# Fitting a minibinder to glycine cleavage T protein

A surface that mixes charged side chains, greasy patches and exposed backbone poses a chemical problem: a binder must cover the nonpolar parts while compensating any polar group that it takes away from water. The site studied here, on the bacterial glycine cleavage T protein (aminomethyl transferase), was such a surface, rich in arginine and lysine. All complexes were computer models, so both structures and binding outcomes were predictions rather than measurements.

Target sequence: MNVEWRDFLERAGAHWDSDSVIHFGQLDAESNAALRGDVCCDLSHLGLIAVHGPDAERFLQGQLTCDVRQVTPEHSLIGAHCNPKGRAVADFRLFQREDAYFLELPRTMVDPLLLRLCKYLLRAKAVLENASDALARIGVAGPNAASLLESAMGAVPATVNSVIAADNMIVIRLPGLQPRFELHGAARELGAIWNALARDLVPVGTESWRLLDILAGIPTIYPATMEAFVPQMINLQQLDGISFQKGCYTGQEIVARTHHLGKLKRRMYLARVDSATPPRPGDPLFSPQADASQSAGQLADACRHPNGGYAVLAVALIECAEQGELRLGDAGGPVLQLEPLPYEFDGAA

Starting binder, 87 residues: SLKDMFDLLKEFINSGDKDLEEFQSKLLELYENFDPDDFDEDEYFSLSYSFDYSFLYDDDDDEYNEDAAELYELFQIYILDLQLNKR

Predicted starting complex, target first:
């Protein structure tokens, strides 16, 4: 983490686990504030891959499921990089700043994804680097987040995925049940925005922000779930993360086959679960309706819910989820209580 | 040609030893003699559509083959570079 930004957060009352802010006082109170009110969060649990050079766009276009040509200084996208089997190695937000592209994903995934992408650098005039500490990152969310940021910065992005540049910072509008934004910039500029809004925003830890991501139905790949899912299994098509109107990219043959042949048997679901131990990405699911030799699914993500238990994103057999039951772990495990995602699947899979 | 590259891939996927070093040597020769401006996306997709990808399906362990998947990843590395360098 940038030393200036870490010092700022310590003065703001941050409590740490390694390089992540776990809370600013009390986790459940912060998560309740995130669900109902206006909050700010340090996003240093996320890292960045920077891609620059004259071939950067064309290189990324061959590596990613999204249409990189649509990523501009004013527009960002979610995307994934797949292995040859069409399984997502990582997913991320892709944005452009100062003639470079940035892939934003968990810090633990930065080096694994860098190594994968570098395999494809033959003659491409592109440079890839870990840029996680080049910028600081904060989140701002809540019913008044848009008006508060507009007052402090002059403008905010109007639509999801839109980007505005202001005073050496960028602001990205994220999906969410309430207005939600991500800011990137130097530690000094972000600290000034944080302080200017401190009376109006409750500081919250990373787990409160991850709760907002999960409730928005945004998938995240962690090391435990690398290569576990075809992008459609984590609903990437519903988030504009897959283009079916572009040239060649890694794993495209399998991703396109899944789309055109209607062979998708698994989807990601939002659920609540009461579990004695914290559920984690990769934890197995059980269903009485699944064949004995067939997995019912696994968790993509999980986070403590302030009203008890956990919110989870579960990748599971559609038949088991929609016509049967899902349990965490095994037949004796707690039942997942499905909740609606904030987006709908159209009739075309 | 793209057809020659797909034919080479098919040959090695169907071979008993799936020798990655030999495949790479022959693939590199085709790649170095390929003018990127001749890369035709419609031709690529036509050849790809008729190609048997059963060795990539991990829902059927009898057909999945890790050695064949490595050949295919190397093939993709060169194909994507040719596409990138088309003017």
């Amino acid at each position: 983490m940038n030393v200036e930004w870490r010092d700022f957060l310590e003065r703001a009352g941050a409590h740490w686990d390694s390089d992540s802010v776990i809370h600013f006082g009390q986790l459940d109170a912060e998560s309740n504030a995130a669900l109902r009110g206006d909050v700010c969060c340090d996003l240093s649990h996320l890292g960045l891959i920077a891609v620059h050079g004259p071939d950067a766009e064309r290189f990324l276009q061959g590596q990613l499921t999204c249409d990189v040509r649509q990523v501009t200084p004013e527009h960002s996208l979610i995307g994934a990089h797949c292995n040859p089997k069409g399984r997502a190695v990582a997913d991320f937000r892709l944005f452009q700043r100062e003639d470079a592209y940035f892939l934003e994903l968990p810090r633990t995934m930065v080096d694994p994804l860098l190594l994968r992408l570098c395999k494809y650098l033959l003659r491409a005039k592109a440079v890839l680097e870990n840029a996680s500490d080049a910028l600081a990152r904060i989140g701002v969310a809540g019913p008044n987040a848009a008006s508060l940021l507009e007052s402090a910065m002059g403008a905010v992005p109007a639509t999801v995925n839109s980007v505005i540049a202001a005073d050496n910072m960028i602001v990205i509008r994220l999906p969410g049940l309430q207005p939600r934004f991500e800011l990137h910039g130097a530690a000094r500029e972000l600290g000034a925005i944080w302080n200017a809004l401190a009376r109006d925003l409750v500081p919250v830890g990373t787990e409160s922000w991850r709760l907002l991501d999960i409730l928005a139905g945004i998938p995240t790949i962690y090391p435990a779930t690398m290569e576990a899912f075809v992008p459609q299994m984590i609903n990437l098509q519903q988030l504009d993360g897959i283009s079916f109107q572009k040239g060649c990219y890694t794993g495209q043959e399998i991703v396109a086959r899944t789309h055109h042949l209607g062979k998708l048997k698994r989807r990601m679901y939002l659920a609540r679960v009461d579990s004695a131990t914290p559920p984690r990405p990769g934890d197995p699911l059980f269903s009485p309706q699944a064949d004995a030799s067939q997995s019912a699914g696994q968790l993509a993500d999980a986070c403590r819910h302030p009203n008890g238990g956990y919110a989870v994103l579960a990748v599971a057999l559609i038949e088991c989820a929609e016509q049967g039951e899902l349990r965490l772990g095994d037949a004796g495990g707690p039942v997942l209580q499905l909740e609606p995602l904030p987006y709908e699947f159209d009739g075309a899979a | 040609s793209l057809k020659d590259m797909f034919d080479l891939l098919k040959e090695f996927i169907n071979s008993g030893d799936k020798d990655l070093e030999e495949f790479q040597s022959k693939l590199l020769e085709l790649y170095e003699n390929f003018d990127p401006d001749d890369f035709d996306e419609d031709e690529y997709f036509s050849l790809s559509y008729s190609f048997d990808y059963s060795f990539l399906y991990d829902d059927d362990d009898d057909e999945y083959n890790e050695d064949a998947a490595e050949l295919y990843e190397l093939f993709q590395i060169y194909i994507l570079d040719l596409q990138l360098n088309k003017r």

Each candidate was made from, and compared with, the template, meaning the best design so far. Edits always refer to the binder.

## Helix 2 and the early part of helix 4

The edit p.Glu32Asp was predicted to be tolerated, with binding about unchanged. Neither acidic side chain made steady contact with the target from this helix 2 position, and the template kept its glutamate.

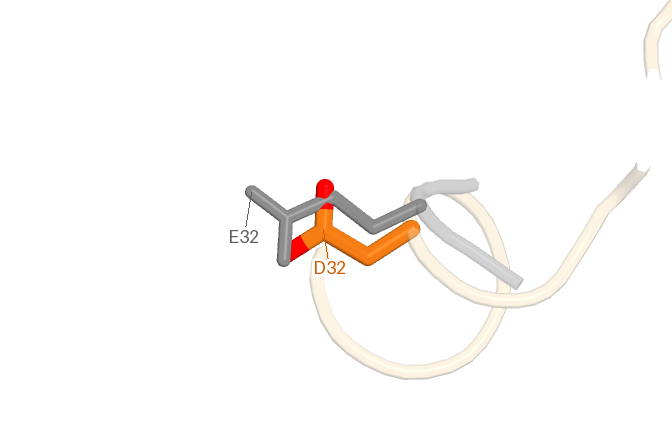
The p.Glu32Asp edit, with no target residue near enough to draw; close-ups show old side chains in gray, new ones in orange and target residues in blue. Dashes in these pictures mark polar contacts in a single prediction; the description keeps to bonds found in a majority of the models.

With p.Ala69Val, predicted affinity rose. In helix 4, alanine had only grazed target Pro84, whereas valine brushed both Pro84 and Lys85, and binder Tyr64 gained a hydrogen bond to that lysine. The larger, branched side chain may have settled the binder against this target loop. This candidate became the template.

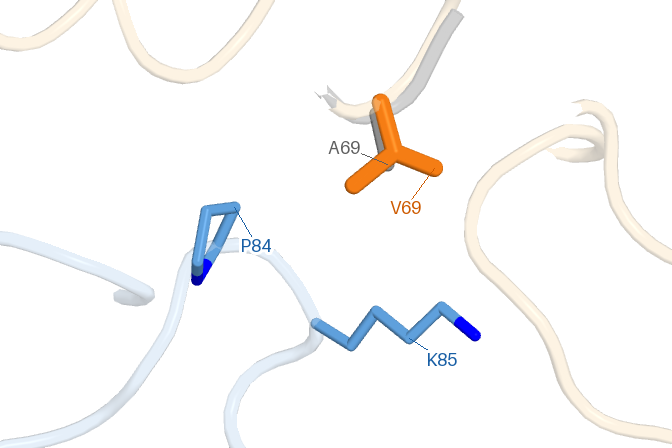
The p.Ala69Val edit beside target Pro84 and Lys85.

## Helix 3 and the target loop around Cys248

The combination p.Phe45His + p.Tyr53Phe + p.Asp67Glu brought a large predicted loss. Phe45, in helix 3, had rested against target Gly247, Cys248 and Gln252, but histidine only skimmed Gln252. Loop residue 53 kept target Glu253 and lost Arg257, while residue 67 had no steady partner either way.

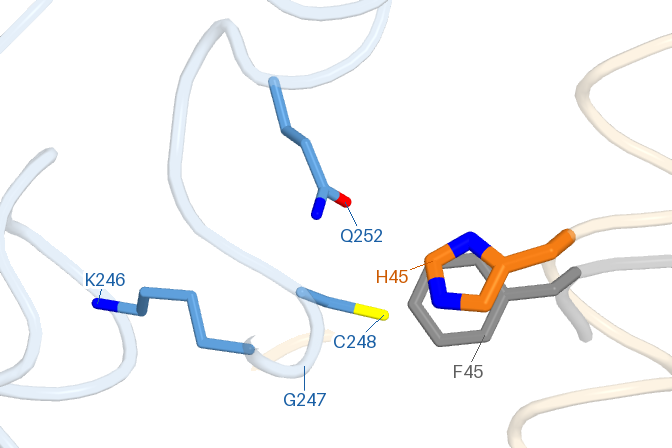
The p.Phe45His edit with target Lys246, Gly247, Cys248 and Gln252.

Alone, p.Phe45His was predicted to bind more weakly. Histidine made only glancing contact with target Cys248, suggesting that a smaller, more polar ring covered this loop less well than phenylalanine.

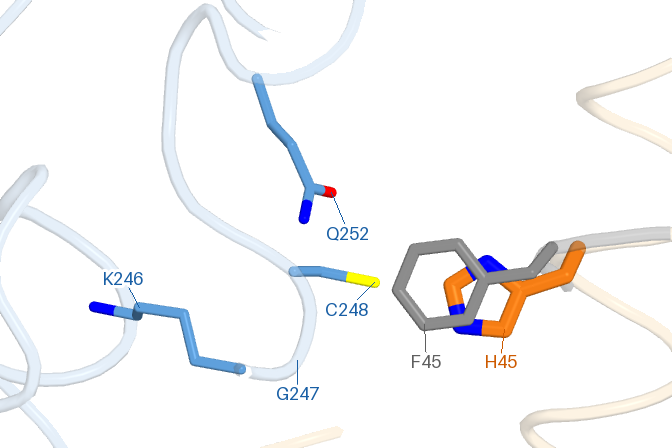
The single p.Phe45His edit near target Gly247, Cys248 and Gln252.

Predicted affinity fell with p.Phe45His + p.Asp58Glu + p.Lys86Ser. Histidine again gave up the packing, and lengthening the binder's loop residue Asp58 removed its salt bridge to target Lys85. Ser86 formed a backbone hydrogen bond to target Arg58, evidently without making up the deficit.

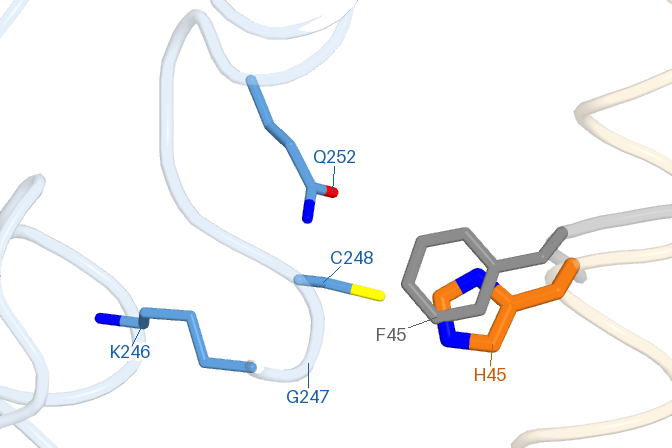
The p.Phe45His edit facing target Lys246, Gly247, Cys248 and Gln252.

The set p.Phe45Tyr + p.Tyr57Phe + p.Gln76Tyr was predicted to be severely damaging. Tyr45 traded packing for hydrogen bonds to target Gln252 and the backbone of Lys246 and Cys248. In helix 4, residue 76 exchanged its hydrogen bond with target Glu253 for one to the Tyr249 backbone, and lay against Tyr249 and Thr250. Residue 57 stayed on target Ile254. The new hydrogen bonds may not have repaid the cost of shedding water, though no edit could be singled out.

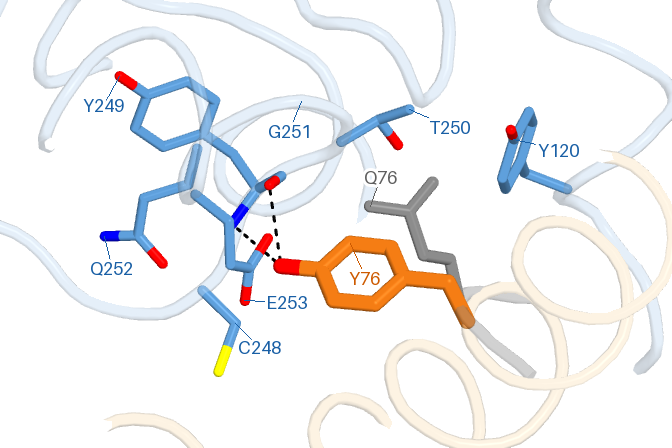
The p.Gln76Tyr edit among target Tyr120 and the stretch from Cys248 to Glu253.

## The end of helix 4 and the surrounding contacts

For p.Tyr31Phe + p.Tyr64Gln + p.Leu84Tyr, predicted affinity fell sharply. Removing the hydroxyl of residue 31 cost a hydrogen bond to target Arg123, and Gln64 lost hold of target Lys85. Leu84, near the end of helix 4, had nestled among target Asp55, Arg58, Phe59 and Ala124. Tyrosine kept all but Asp55 and may have been too bulky there.

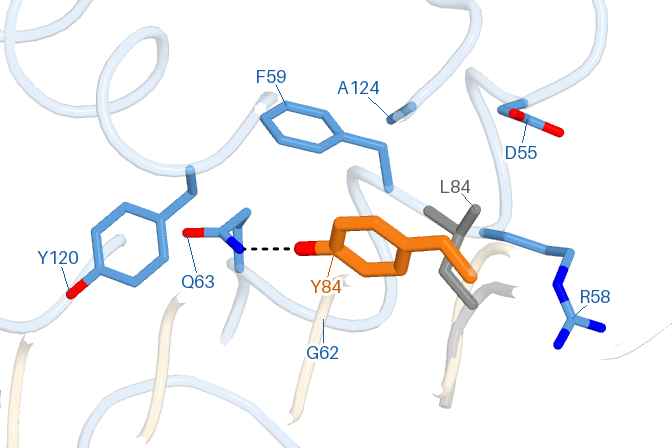
The p.Leu84Tyr edit with target Asp55, Arg58, Phe59 and Ala124.

The edit p.Glu41Ser gave a predicted loss. This helix 3 glutamate had only grazed target Gly247, and serine made no steady contact, which explained little. Elsewhere, binder Tyr64 let go of target Lys85.

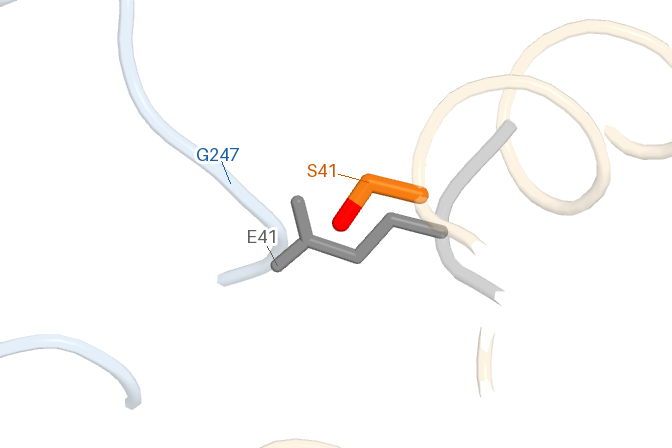
The p.Glu41Ser edit near target Gly247.

The candidate p.Leu56Tyr + p.Tyr64Arg + p.Leu84Phe was predicted to bind far more weakly. No reliable arrangement of the complex emerged, so its contacts could not be read. Rings had replaced leucines that lay on target Ile254 and beside Phe59, and a positive charge had replaced a partner of target Lys85. Crowding and repulsion were plausible but unproven causes.

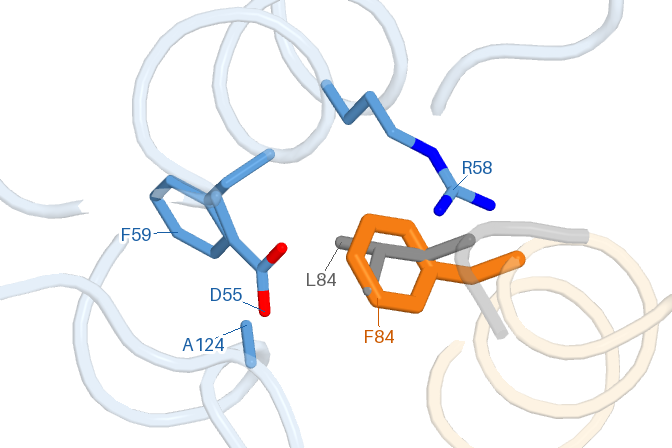
The p.Leu84Phe edit with target Asp55, Arg58, Phe59 and Ala124.

A large predicted loss followed p.Asp60Tyr + p.Asp81Gln + p.Leu84Gln. Neutralizing Asp81 in helix 4 removed its salt bridge and backbone-directed hydrogen bond to target Arg123. Polar Gln84 kept its backbone hydrogen bond to target Arg58 but packed only against Phe59, and the loop residue Tyr60 found no steady partner. Weaker charge pairing and poorer packing could both have contributed.

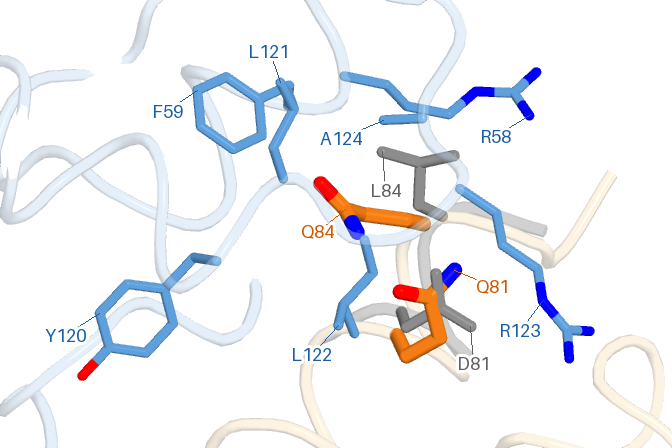
The p.Leu84Gln + p.Asp81Gln edits with target Arg58, Phe59 and Tyr120 through Ala124.

The candidate p.Asp40Ser + p.Gln76Leu + p.Leu84Val was predicted to bind more tightly. Leu76 gave up the hydrogen bond to target Glu253 and leaned on Pro84, whose nonpolar ring suits an aliphatic neighbor. Val84 lost target Phe59 but retained Asp55, Arg58 and Ala124, while loop residue 40 had no steady contact before or after. The credit could not be divided, and all three edits entered the template.

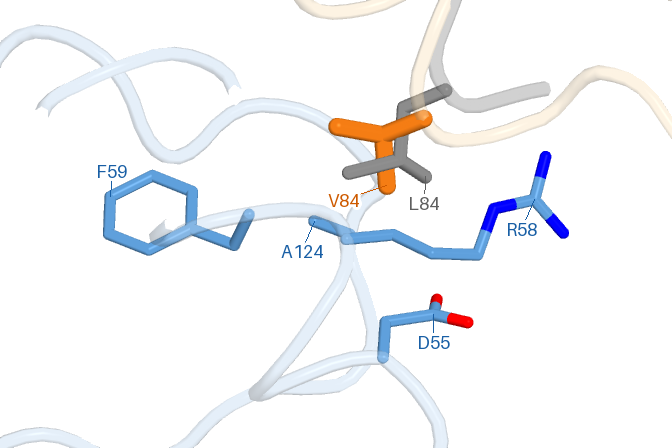
The p.Leu84Val edit among target Asp55, Arg58, Phe59 and Ala124.

## Around target Pro84, Arg123 and Gly247

With p.Tyr44Leu + p.Phe45Met + p.Glu73Tyr, predicted affinity dropped steeply. In helix 3, Leu44 scarcely reached target Cys248, where tyrosine had packed, and Met45 shifted to target Gln245 and Lys246. In helix 4, Tyr73 still lay on target Pro84 and Tyr120 but lacked the glutamate's salt bridge to Lys119 and hydrogen bond to Tyr120. Either the missing rings or the missing charge could have mattered.

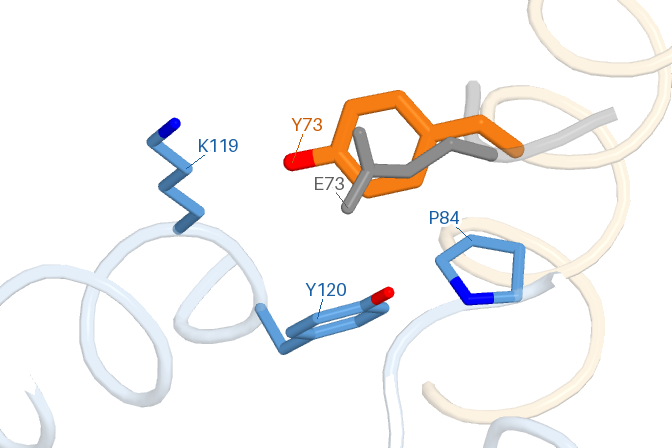
The p.Glu73Tyr edit with target Pro84, Lys119 and Tyr120.

Predicted affinity held about level with p.Glu41Ser + p.Tyr72Phe + p.Lys86Ser, so the template stood. Phe72, in helix 4, kept a ring on target Pro84 and also met Glu253, suggesting that the hydroxyl was dispensable. Ser41 still grazed target Gly247, and Ser86 preserved the backbone hydrogen bond to target Arg58.

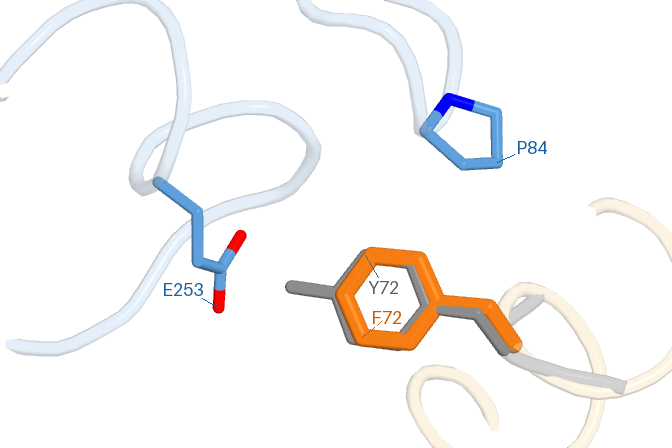
The p.Tyr72Phe edit beside target Pro84 and Glu253.

The edit p.Tyr31Leu was predicted to be tolerated, with no clear change, and was not adopted. Leucine lost both the hydrogen bond and the packing that tyrosine had made with target Arg123, so those helix 2 contacts apparently contributed little net binding.

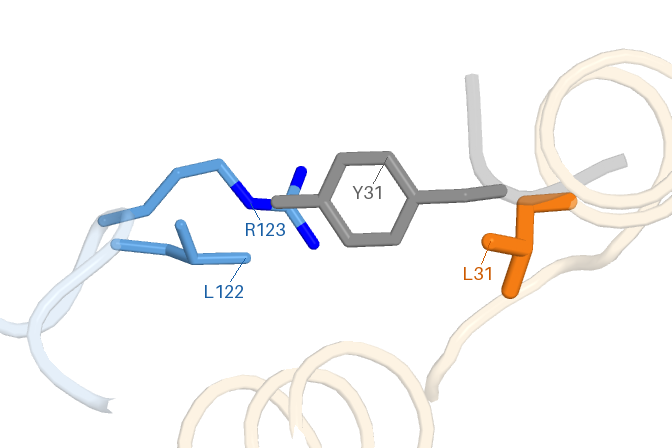
The p.Tyr31Leu edit near target Leu122 and Arg123.

On this template, p.Glu41Ser alone left predicted affinity about the same and was set aside. Only a faint contact with target Gly247 disappeared. Given its earlier predicted loss, the edit's effect may have depended on the surrounding sequence.

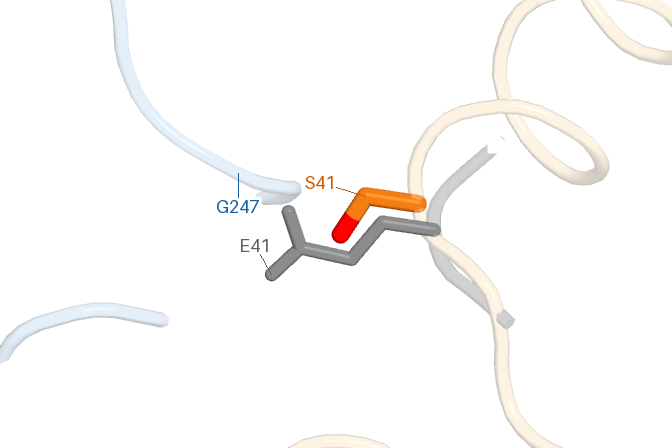
The p.Glu41Ser edit opposite target Gly247.

## The binder's tail and target Arg58

The edit p.Lys86Asp was predicted to be damaging. In the terminal loop, aspartate kept the backbone hydrogen bond to target Arg58 and added a salt bridge with it, but binder Asp81 lost its bridge to target Arg123. The new ion pair may have come at the expense of the old one.

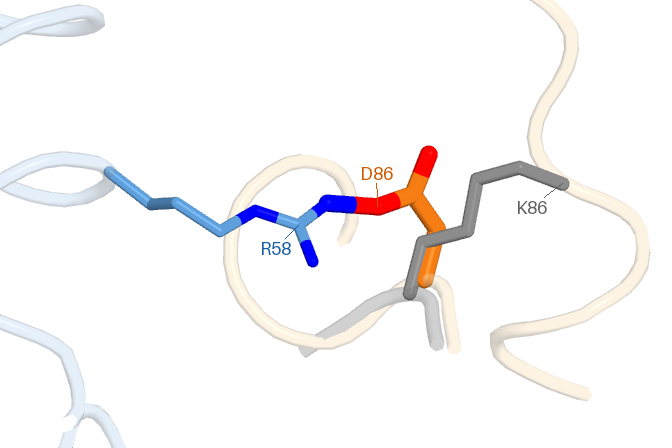
The p.Lys86Asp edit beside target Arg58.

The combination p.Tyr57Asp + p.Asp67Glu + p.Asn85Gln yielded a predicted gain. Asn85, at the end of helix 4, had only brushed the target, whereas the longer glutamine hydrogen-bonded to the backbone of target Arg123. Asp57 gave up the tyrosine's packing on target Arg257, and Glu67 had no steady partner. Binder Asp81 lost its salt bridge to Arg123 here too, and Tyr31 its hydrogen bond, but binder Glu32 paired with that arginine and binder Asp58 with target Arg87. No edit was isolated, and all three were carried forward.

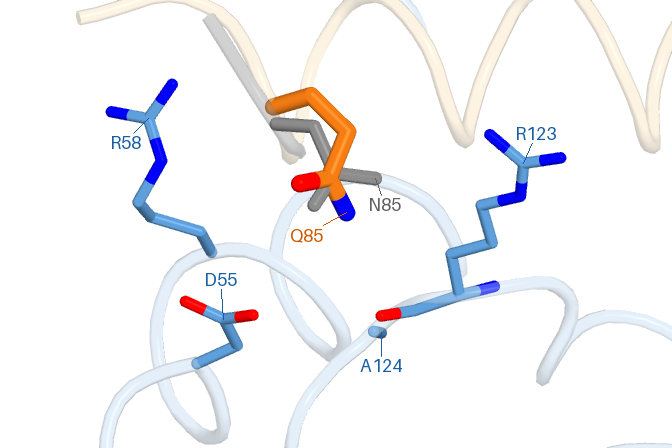
The p.Asn85Gln edit with target Asp55, Arg58, Arg123 and Ala124.

## The interface as a whole

That last template was the best design, with a confidently modeled interface and far tighter predicted binding than the start. It carried p.Asp40Ser + p.Tyr57Asp + p.Asp67Glu + p.Ala69Val + p.Gln76Leu + p.Leu84Val + p.Asn85Gln.

Final binder: SLKDMFDLLKEFINSGDKDLEEFQSKLLELYENFDPDDFSEDEYFSLSYSFDYSFLDDDDDDEYNEEAVELYELFLIYILDLQVQKR

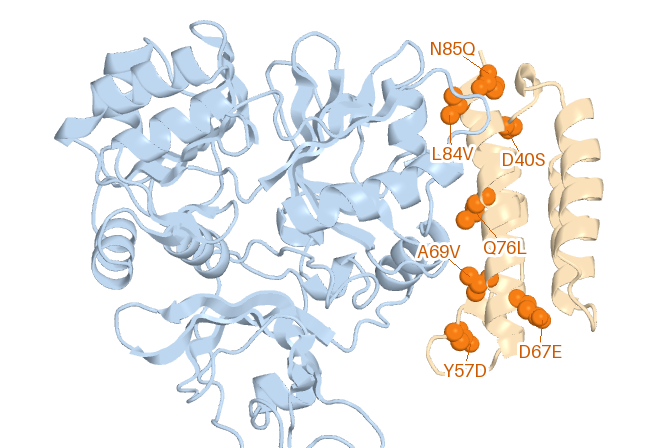
The whole final complex, with the target pale blue, the binder pale orange and side chains that differ from the start as orange spheres.

The predictions favored phenylalanine at binder position 45, against the target's Cys248 loop, and valine at 69, beside target Pro84 and Lys85. Helix 4 carried much of the interface, including Ile77 and Leu80 on target Tyr120, although neither was varied. Evidence from combined edits favored an aromatic ring at 72, aliphatic side chains at 76 and 84, acids at 73 and 81 near target Lys119 and Arg123, and glutamine at 85 to reach the target backbone.

The predictions argued against histidine at 45 and aspartate at 86 and, less directly, against other replacements of Phe45 and against aromatic or polar side chains at 84. Overall they favored well-fitted nonpolar packing supported by selected polar contacts, since an extra hydrogen bond or salt bridge did not reliably raise predicted affinity.